Mutating a minibinder against the aspartate carbamoyltransferase regulatory chain

The surface covered by this binder is a stretch of β-sheet, flanked by helical side chains and by loops that include the target's N-terminal segment. It belongs to an archaeal aspartate carbamoyltransferase regulatory chain. The 71-residue binder pairs its second strand with the edge of that sheet and lays its second helix alongside. All structures and outcomes here are computed predictions, and none has been tested by experiment.

Target sequence: MVRELKITPIKNGTVIDHIGNGLALEVLRIIGIKELDKDSTVSIALHVRSGKIGWKDMVKVENMELSPRKVNAIALLAPTATISIIRDYRVQEKRSVDLPERIFGIVKCPNPSCISNQSEPVESQFHVLRRGPVVLSCAYCERQVDEFLKHLA

Starting binder: NNLGEAIVAKMQLVLKEQQRQLKNGAAKIKLIPDEEDGSYIIQFKLAEDVEGIMKVLRRIDREVKELLAAN

A model of the two together, with the target as the first chain:
Amino acid sequence: MVRELKITPIKNGTVIDHIGNGLALEVLRIIGIKELDKDSTVSIALHVRSGKIGWKDMVKVENMELSPRKVNAIALLAPTATISIIRDYRVQEKRSVDLPERIFGIVKCPNPSCISNQSEPVESQFHVLRRGPVVLSCAYCERQVDEFLKHLA
Amino acid sequence: NNLGEAIVAKMQLVLKEQQRQLKNGAAKIKLIPDEEDGSYIIQFKLAEDVEGIMKVLRRIDREVKELLAAN
């Protein structure tokens, strides 16, 4: 039986649940907590038993909204994750992440000649070629990346 | 269980050491352990020294992962 966590409810914010065990800090980096209001409370539950995925981490952040690009980055890193939007202490929306066809900004192209690695202001962009295991292809130079964790920006 | 208790003890030691190093610009970091299954909650308010907070969290994460790998 999964034990209920003792986490203080939040009035407004986001819960990222069912993160693969050991990945919570990478998720925090992706959501950019450095950019949040100084009084926002962050709660991280680590090494939690989960009926859905065995063991999980969870992140809850006050007054945070996730951009679509950040949601896509979370989908890449934590494909089992669910995201809940909290408004006025209630779940406004809850959804499982889904890996999109294109990934922007989170992965650096390993080709040093790629236009995304030059002084020009071109953001990285990858197509998802395969999902199990994930293989990415650069949208500019077509270089394939099959171990994207080694190339996180 | 014994692993859960070891994780909680390690986290408390790391927080105690790091809290002293952060006291002049510190965020308050609260640890809420659950010794039954080794789960734990880290709670903090964001502050000026987000980089310092992240360094503490990374050290905690590394120490806990080492305990999990050893067991």
């Amino acid at each position: 039986m999964v034990r209920e966590l003792k986490i203080t409810p939040i009035k407004n914010g986001t819960v990222i649940d069912h993160i693969g065990n050991g990945l919570a800090l990478e998720v925090l980096r992706i959501i950019g907590i450095k950019e949040l209001d100084k009084d926002s409370t962050v709660s991280i539950a680590l090494h939690v038993r989960s009926g859905k995925i065995g063991w999980k981490d969870m992140v809850k952040v006050e007054n945070m909204e996730l951009s679509p690009r950040k949601v896509n980055a979370i989908a890449l890193l934590a494909p089992t994750a669910t995201i809940s939007i909290i408004r006025d202490y209630r779940v406004q929306e809850k959804r499982s992440v889904d890996l999109p066809e294109r990934i922007f900004g989170i992965v650096k192209c390993p080709n040093p000649s790629c236009i995304s690695n030059q002084s020009e202001p071109v953001e990285s962009q990858f197509h998802v070629l395969r999902r199990g295991p994930v293989v990415l292809s650069c949208a500019y130079c077509e270089r394939q990346v099959d171990e994207f964790l080694k190339h996180l920006a | 269980n014994n692993l859960g208790e070891a994780i909680v003890a390690k986290m408390q030691l790391v927080l105690k050491e790091q809290q002293r190093q952060l006291k002049n610009g510190a965020a308050k970091i609260k640890l809420i352990p659950d010794e039954e299954d080794g789960s734990y909650i880290i709670q903090f308010k964001l502050a000026e020294d987000v980089e310092g907070i992240m360094k503490v969290l990374r050290r905690i994460d590394r120490e806990v992962k080492e305990l999990l790998a050893a067991n």

At the start, binder Tyr40, Ile42 and Phe44 form backbone hydrogen bonds with target Leu46, Ile44 and Val42, respectively. Binder Leu46, Val50, Met54 and Leu57 cover a hydrophobic patch around target Leu25 and Ile33. Mutations always refer to the binder, and each variant is built on and compared with the parent sequence, meaning the best design up to that point.

The mutation p.Gln43Glu is predicted to be binding-neutral. On the second strand, the glutamine rests against target Thr41 and hydrogen-bonds to target Ser43. Glutamate keeps these interactions and adds hydrogen bonding to the side chain and backbone of target Thr8, as suits a good acceptor. Elsewhere, binder Leu68 loses contact with target His47. The parent sequence stays.

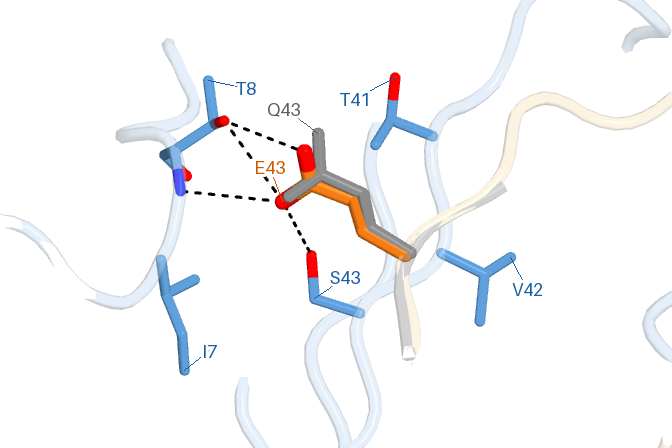
The p.Gln43Glu site with target Thr8, Thr41 and Ser43, showing the old side chain in gray, the new one in orange and target residues in blue. The close-ups each come from a single predicted structure, whose polar contacts are dashed; the discussion ignores those that don't recur across predictions.

In simulations of the complex, the p.Glu36Gln/p.Asp37Pro variant is predicted to bind about as favorably as the parent sequence. Both positions lie in the loop before the second strand. Gln36 grazes target Arg3 where the glutamate had no lasting partner, while Pro37 gives up faint contacts with target His47, Arg49 and Trp55. Even a new salt bridge from binder Glu48 to target Lys38 brings no net advantage, and the pair is not kept.

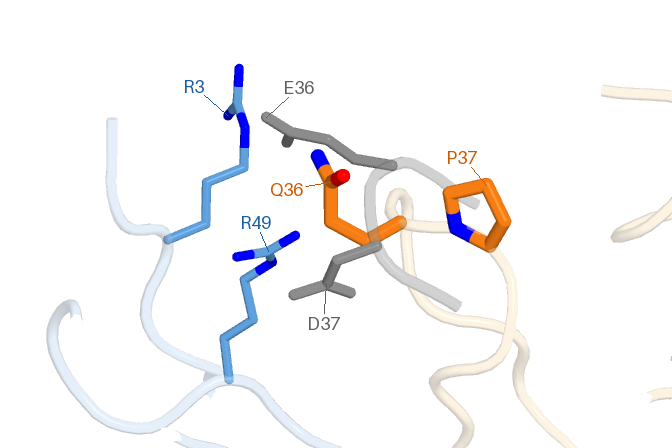
The p.Glu36Gln/p.Asp37Pro sites with target Arg3 and Arg49.

The pair p.Asp37Arg/p.Phe44Tyr is likely a setback. In the loop, Arg37 reaches target Leu5 and the backbone of target Arg49. On the strand, Tyr44 preserves the pairing with target Val42 and also touches target Ile33, but binder Leu46 loses its contact with that valine. The added hydroxyl may fit poorly among hydrophobic neighbors, though the arginine could also be responsible.

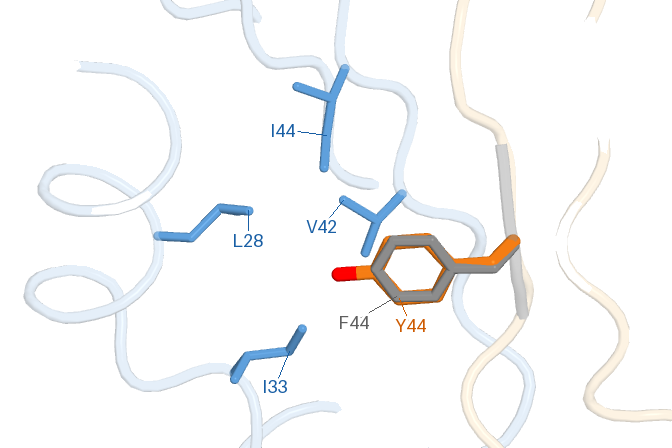
The p.Phe44Tyr site with target Leu28, Ile33, Val42 and Ile44.

The pair p.Leu57Asp/p.Leu68Phe is a large predicted loss for binding. In the parent sequence, these second-helix leucines lie against target Leu25 and His47, respectively. The variant cannot be placed reliably on the target, so its contacts are unknown. Burying a carboxylate against a leucine is a plausible cause, but its effect is not separated from that of Phe68.

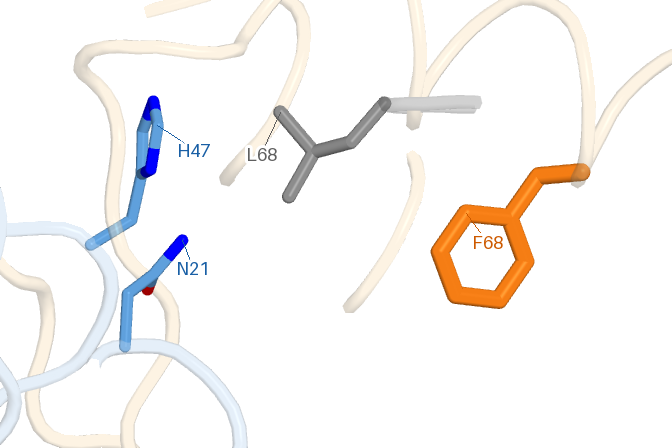
The p.Leu68Phe site, overlaid on the parent's pose, with target Asn21 and His47.

The p.Leu46Phe/p.Asp61Ser variant is predicted to bind less favorably than the parent sequence. Binder Leu46, in the loop after the second strand, nestles among target Ile33, Leu36, Lys38 and Val42. Phenylalanine picks up target Lys34 and Asp37 but loses target Val42 and the backbone bond to target Lys38, suggesting that the ring is too bulky for the same seat. On the helix, Ser61 touches target Leu25 as the aspartate did, yet may share the blame.

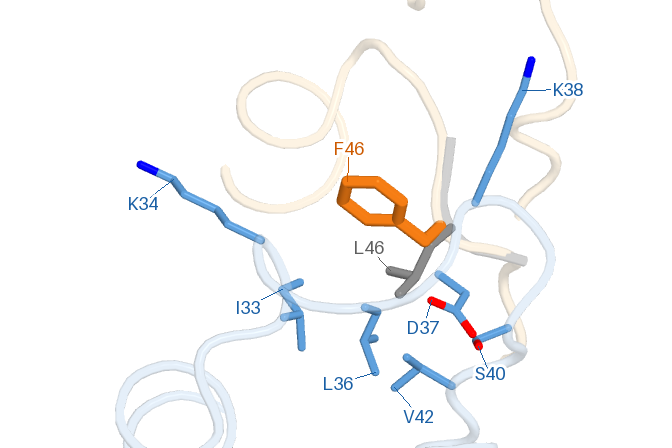
The p.Leu46Phe site with target Ile33, Leu36, Lys38 and Val42.

The mutation p.Lys65Arg is likely a wash. Either side chain can donate a hydrogen bond from the second helix to the backbone of target Gly22, although arginine loses the close packing there. A salt bridge also appears between binder Glu36 and target Arg3. With no clear advantage to the exchange, lysine stays.

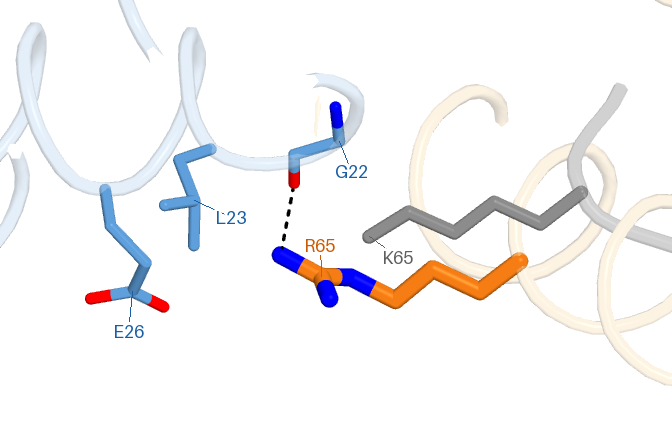
The p.Lys65Arg site with target Gly22, Leu23 and Glu26.

The pair p.Phe44Leu/p.Val50Lys is a predicted loss for binding. Leu44 maintains the strand pairing with target Val42. On the second helix, Lys50 trades the valine's hydrophobic contact with target Ile33 for hydrogen bonds to the backbone of target Lys34 and Leu36, and binder Leu46 shifts its backbone bond from target Lys38 to Asp39. The new polar contacts may not repay the thinner hydrophobic cover.

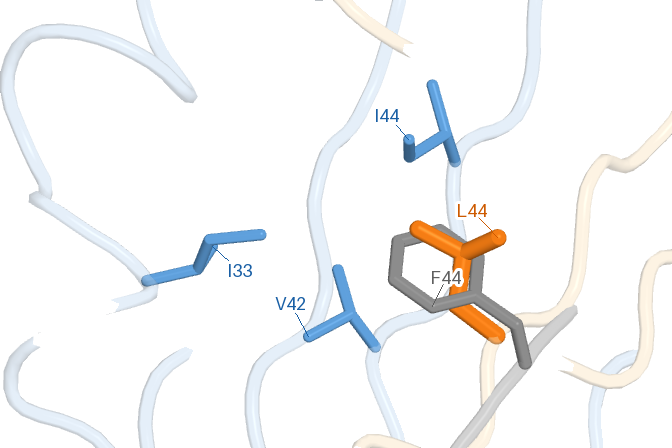
The p.Phe44Leu site with target Ile33, Val42 and Ile44.

The p.Met54Val/p.Leu68Ser variant is computed to bind less favorably than the parent sequence. Both mutations shorten side chains on the second helix. Val54 meets target Lys34 instead of Ile33, and Ser68 finds no stable partner where leucine touched target His47. Lost reach is a reasonable explanation, and both replacements are also poorer helix formers.

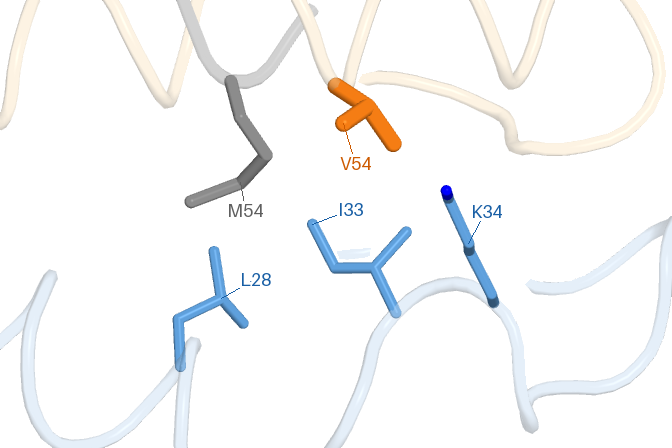
The p.Met54Val site with target Leu28, Ile33 and Lys34.

The mutation p.Phe44Asp is likely a major setback. The phenylalanine lies against target Val42 while its backbone pairs with the same residue; with aspartate, no dependable arrangement of the complex emerges. Because this mutation comes alone, the effect belongs to position 44. It probably reflects both the missing ring and the cost of stripping water from a charge in hydrophobic surroundings.

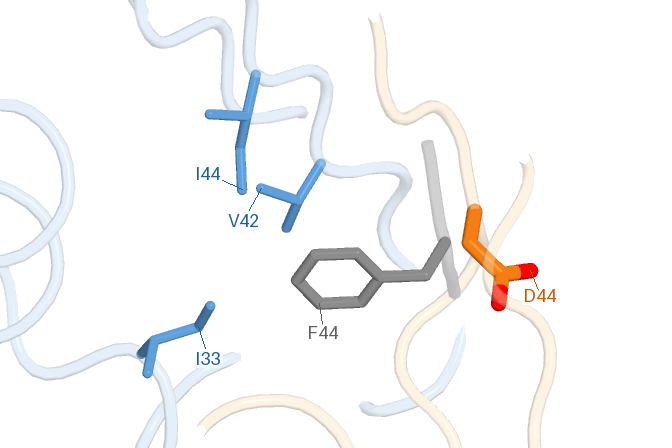
The p.Phe44Asp site with target Ile33, Val42 and Ile44.

The pair p.Tyr40Leu/p.Gln43Glu is a predicted gain for binding. Leu40 retains the strand's backbone bond to target Leu46, though not the tyrosine's packing, and Glu43 again bonds to target Thr8 and Ser43. Nearby, binder Asp37 gains a salt bridge to target Arg49, binder Ser39 bonds to the backbone of target His47, and binder Ile41 reaches target Leu5. Since Glu43 alone was neutral, Leu40 appears to matter, by itself or in combination, perhaps by letting the strand settle differently. Both mutations enter the parent sequence.

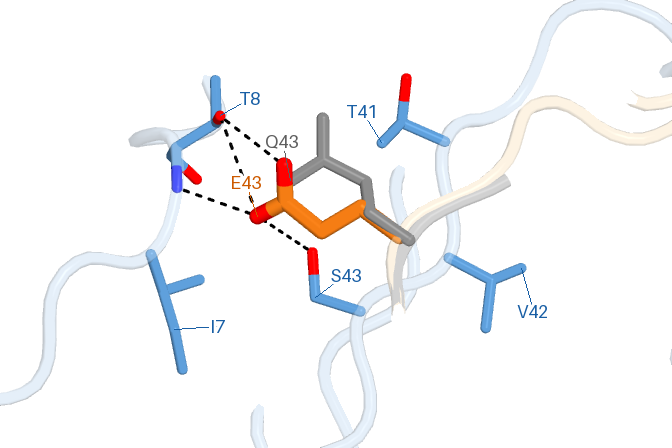
The p.Gln43Glu site in the paired variant, with target Thr8, Thr41 and Ser43.

In simulations of the complex, the p.Ile42Leu/p.Glu43Leu variant is predicted to bind less favorably than the parent sequence. Leu42 keeps its backbone bond, but its side chain moves from target Leu46 to Ile44. Leu43 lies over target Thr41 and Ser43 and cannot supply the glutamate's hydrogen bonds. Binder Leu57 also comes away from target Leu25 and Ile44, so lost polar bonding and disturbed packing may both contribute.

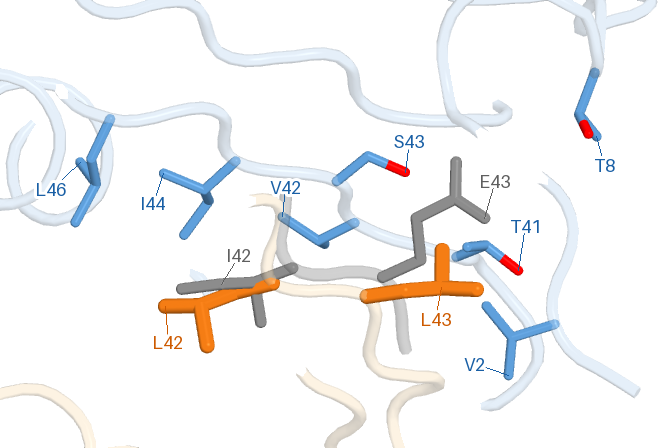
The p.Ile42Leu/p.Glu43Leu sites with target Thr8, Ser43, Ile44 and Leu46.

The pair p.Asp37Thr/p.Leu68Tyr is likely an improvement. Thr37 gives up the loop's salt bridge to target Arg49 and only brushes target His47 and Trp55. Tyr68 rests on target His47, as the leucine did. An aromatic ring with a hydroxyl could suit histidine well, but the contacts do not settle which mutation helps. Both are carried forward.

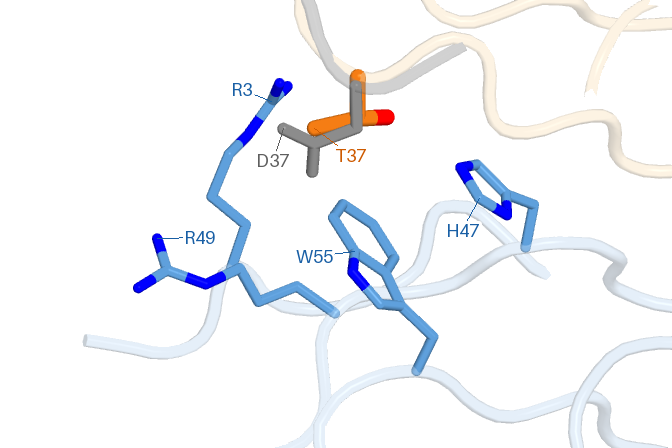
The p.Asp37Thr site with target His47, Arg49 and Trp55.

The pair p.Met54Glu/p.Tyr68Leu is a computed loss for binding. Glu54 still touches target Ile33 and adds a salt bridge to target Lys34, while Leu68 meets target Asn21 instead of His47. Along the same helix, binder Leu57 loses target Leu25 and Ile44, and binder Lys65 loses its bond to target Gly22. The helix seems to shift, at a cost the salt bridge does not cover.

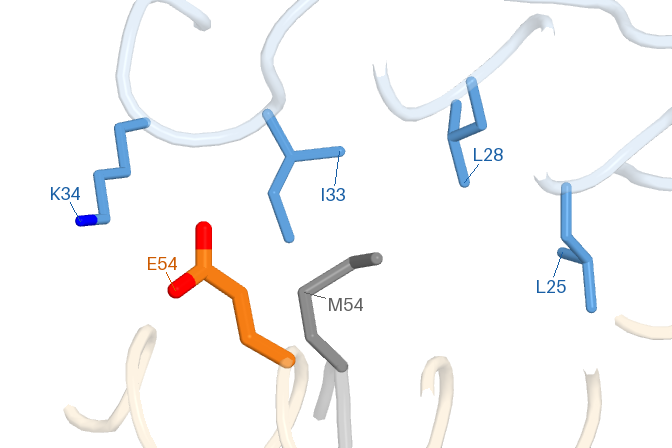
The p.Met54Glu site with target Leu25, Leu28, Ile33 and Lys34.

The p.Leu3Arg variant is expected to bind less favorably than the parent sequence. Binder Leu3, on the first helix, makes only glancing contact with target His47, and arginine makes none that persists. So small a change at the interface hardly explains the result; an effect on the binder's own fold is possible.

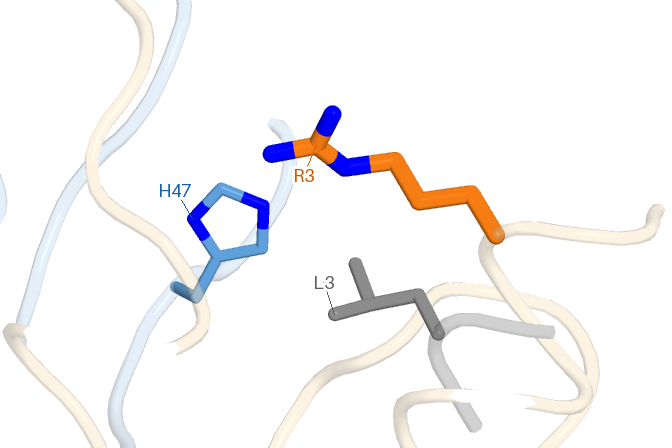
The p.Leu3Arg site with target His47.

The mutation p.Pro33Gly is likely an improvement. The proline, in the first strand, has no regular partner on the target, and glycine merely skims target Leu5. The gains appear nearby, where binder Asp34, Thr37 and Ser39 settle against target Leu5, Trp55 and Val48, respectively. Removing proline's rigid ring may let this segment follow the surface more closely. Gly33 joins the parent sequence.

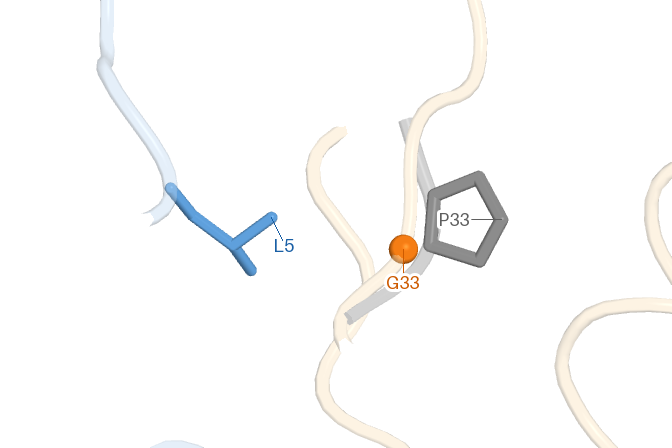
The p.Pro33Gly site with target Leu5.

The pair p.Leu40Glu/p.Leu57Thr is a large predicted loss for binding. In the current parent, Leu40 both pairs with and leans against target Leu46. Glutamate does the same, but brings a charge to that nonpolar side chain. On the helix, Thr57 keeps target Leu25 and loses target Ile44, while binder Thr37 leaves target Trp55. Making both hydrophobic positions more polar probably underlies the loss, in unknown shares.

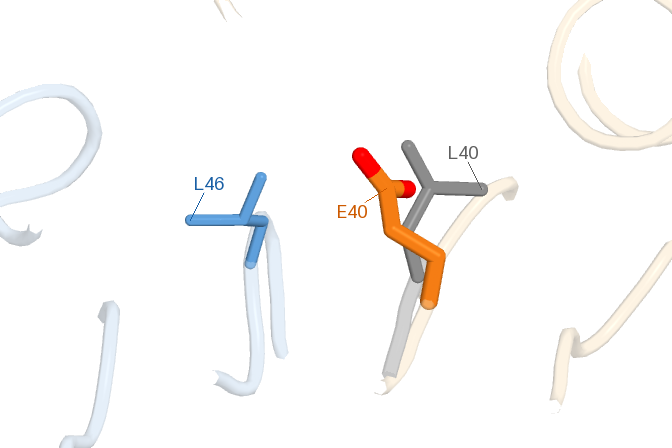
The p.Leu40Glu site with target Leu46.

The p.Glu43Asn/p.Phe44Leu variant is predicted to bind less favorably than the parent sequence. Asn43 still bonds to target Ser43 but no longer to target Thr8. Leu44 holds target Val42 but lacks the contact that phenylalanine now makes with target Ile33. Each strand residue keeps its broadly polar or nonpolar character, yet appears too short to reach all its former partners.

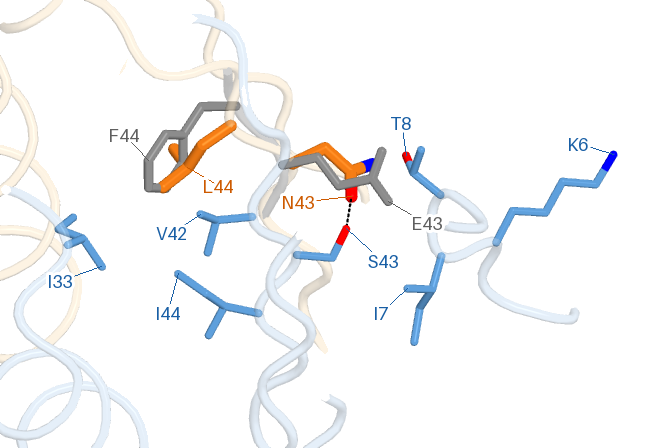
The p.Glu43Asn/p.Phe44Leu sites with target Thr8, Ile33, Val42 and Ser43.

The pair p.Asp34Lys/p.Lys45His is likely a major setback. On the first strand, binder Lys34 retains the contact with target Leu5 and adds a bond to the backbone of target Arg3. On the second, His45 replaces the lysine's fleeting contacts with hydrogen bonds to target Thr41 and the backbone of target Asp39. These added contacts do not explain the outcome, although placing a positive charge near target Arg3 could be unfavorable.

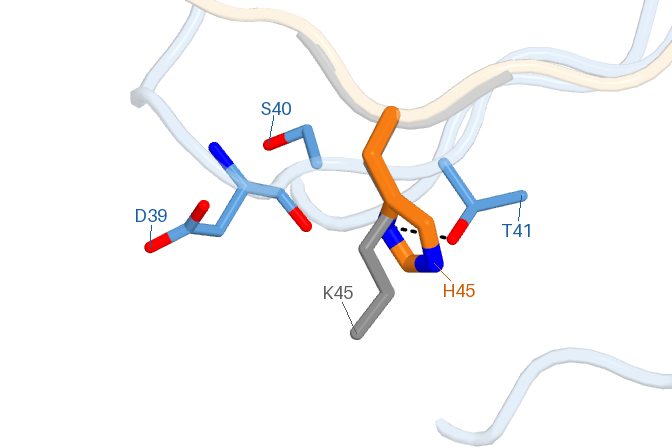
The p.Lys45His site with target Asp39, Ser40 and Thr41.

The mutation p.Asp61Glu is a predicted loss for binding. Both side chains project from the second helix onto target Leu25, and they carry the same charge. The contacts offer no clear reason why the extra methylene is costly, and aspartate stays.

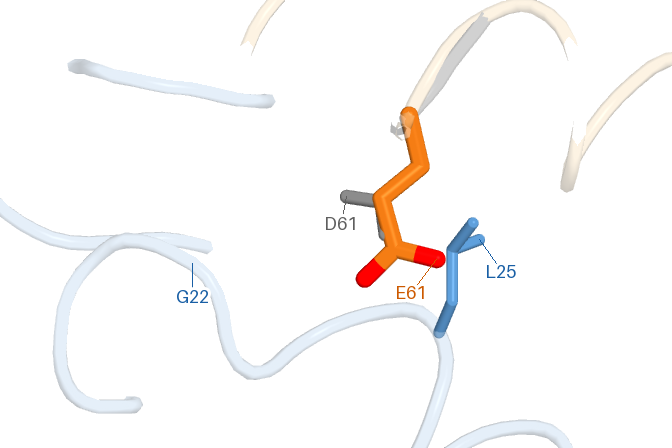
The p.Asp61Glu site with target Gly22 and Leu25.

The best design overall carries p.Pro33Gly/p.Asp37Thr/p.Tyr40Leu/p.Gln43Glu/p.Leu68Tyr. It is predicted to bind far more favorably than the starting binder, and its interface is modelled with confidence.

Final binder: NNLGEAIVAKMQLVLKEQQRQLKNGAAKIKLIGDEETGSLIIEFKLAEDVEGIMKVLRRIDREVKELYAAN

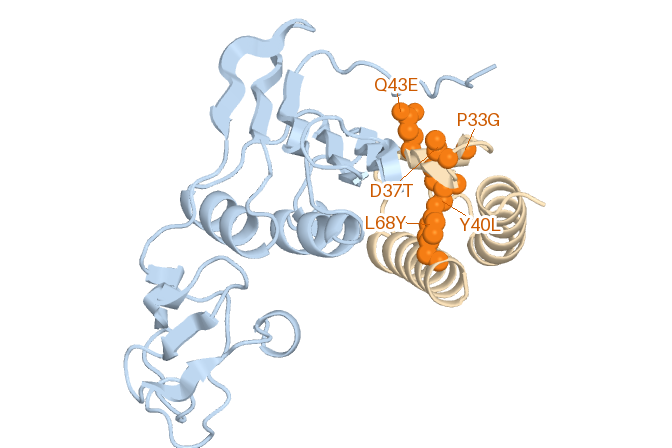
The whole final complex, with the target in pale blue, the binder in pale orange and side chains that differ from the start as orange spheres.

Against this target, the predictions favor a binder that extends the sheet through backbone bonds at positions 40, 42 and 44 and covers the adjoining patch with well-fitted hydrophobic side chains. These are Leu40, Ile42 and Phe44 on the binder's strand, Leu46 in its loop, and Val50, Met54 and Leu57 on its helix. Charge is best avoided in this group, most clearly at position 44. Changes of size or shape there also fare poorly, though that evidence comes from paired mutations.

Around this core, the favored polar residues have enough reach to meet their partners: binder Glu43 for target Thr8 and Ser43, lysine or arginine at binder position 65 for the backbone of target Gly22, and binder Tyr68, which both touches and hydrogen-bonds to target His47 in the final model. The predictions also prefer a binder with glycine over proline at 33, leucine over arginine at 3 and aspartate over glutamate at 61, and they strongly disfavor Lys34 together with His45. They give no support to trading the core's hydrophobic fit for extra hydrogen bonds or salt bridges.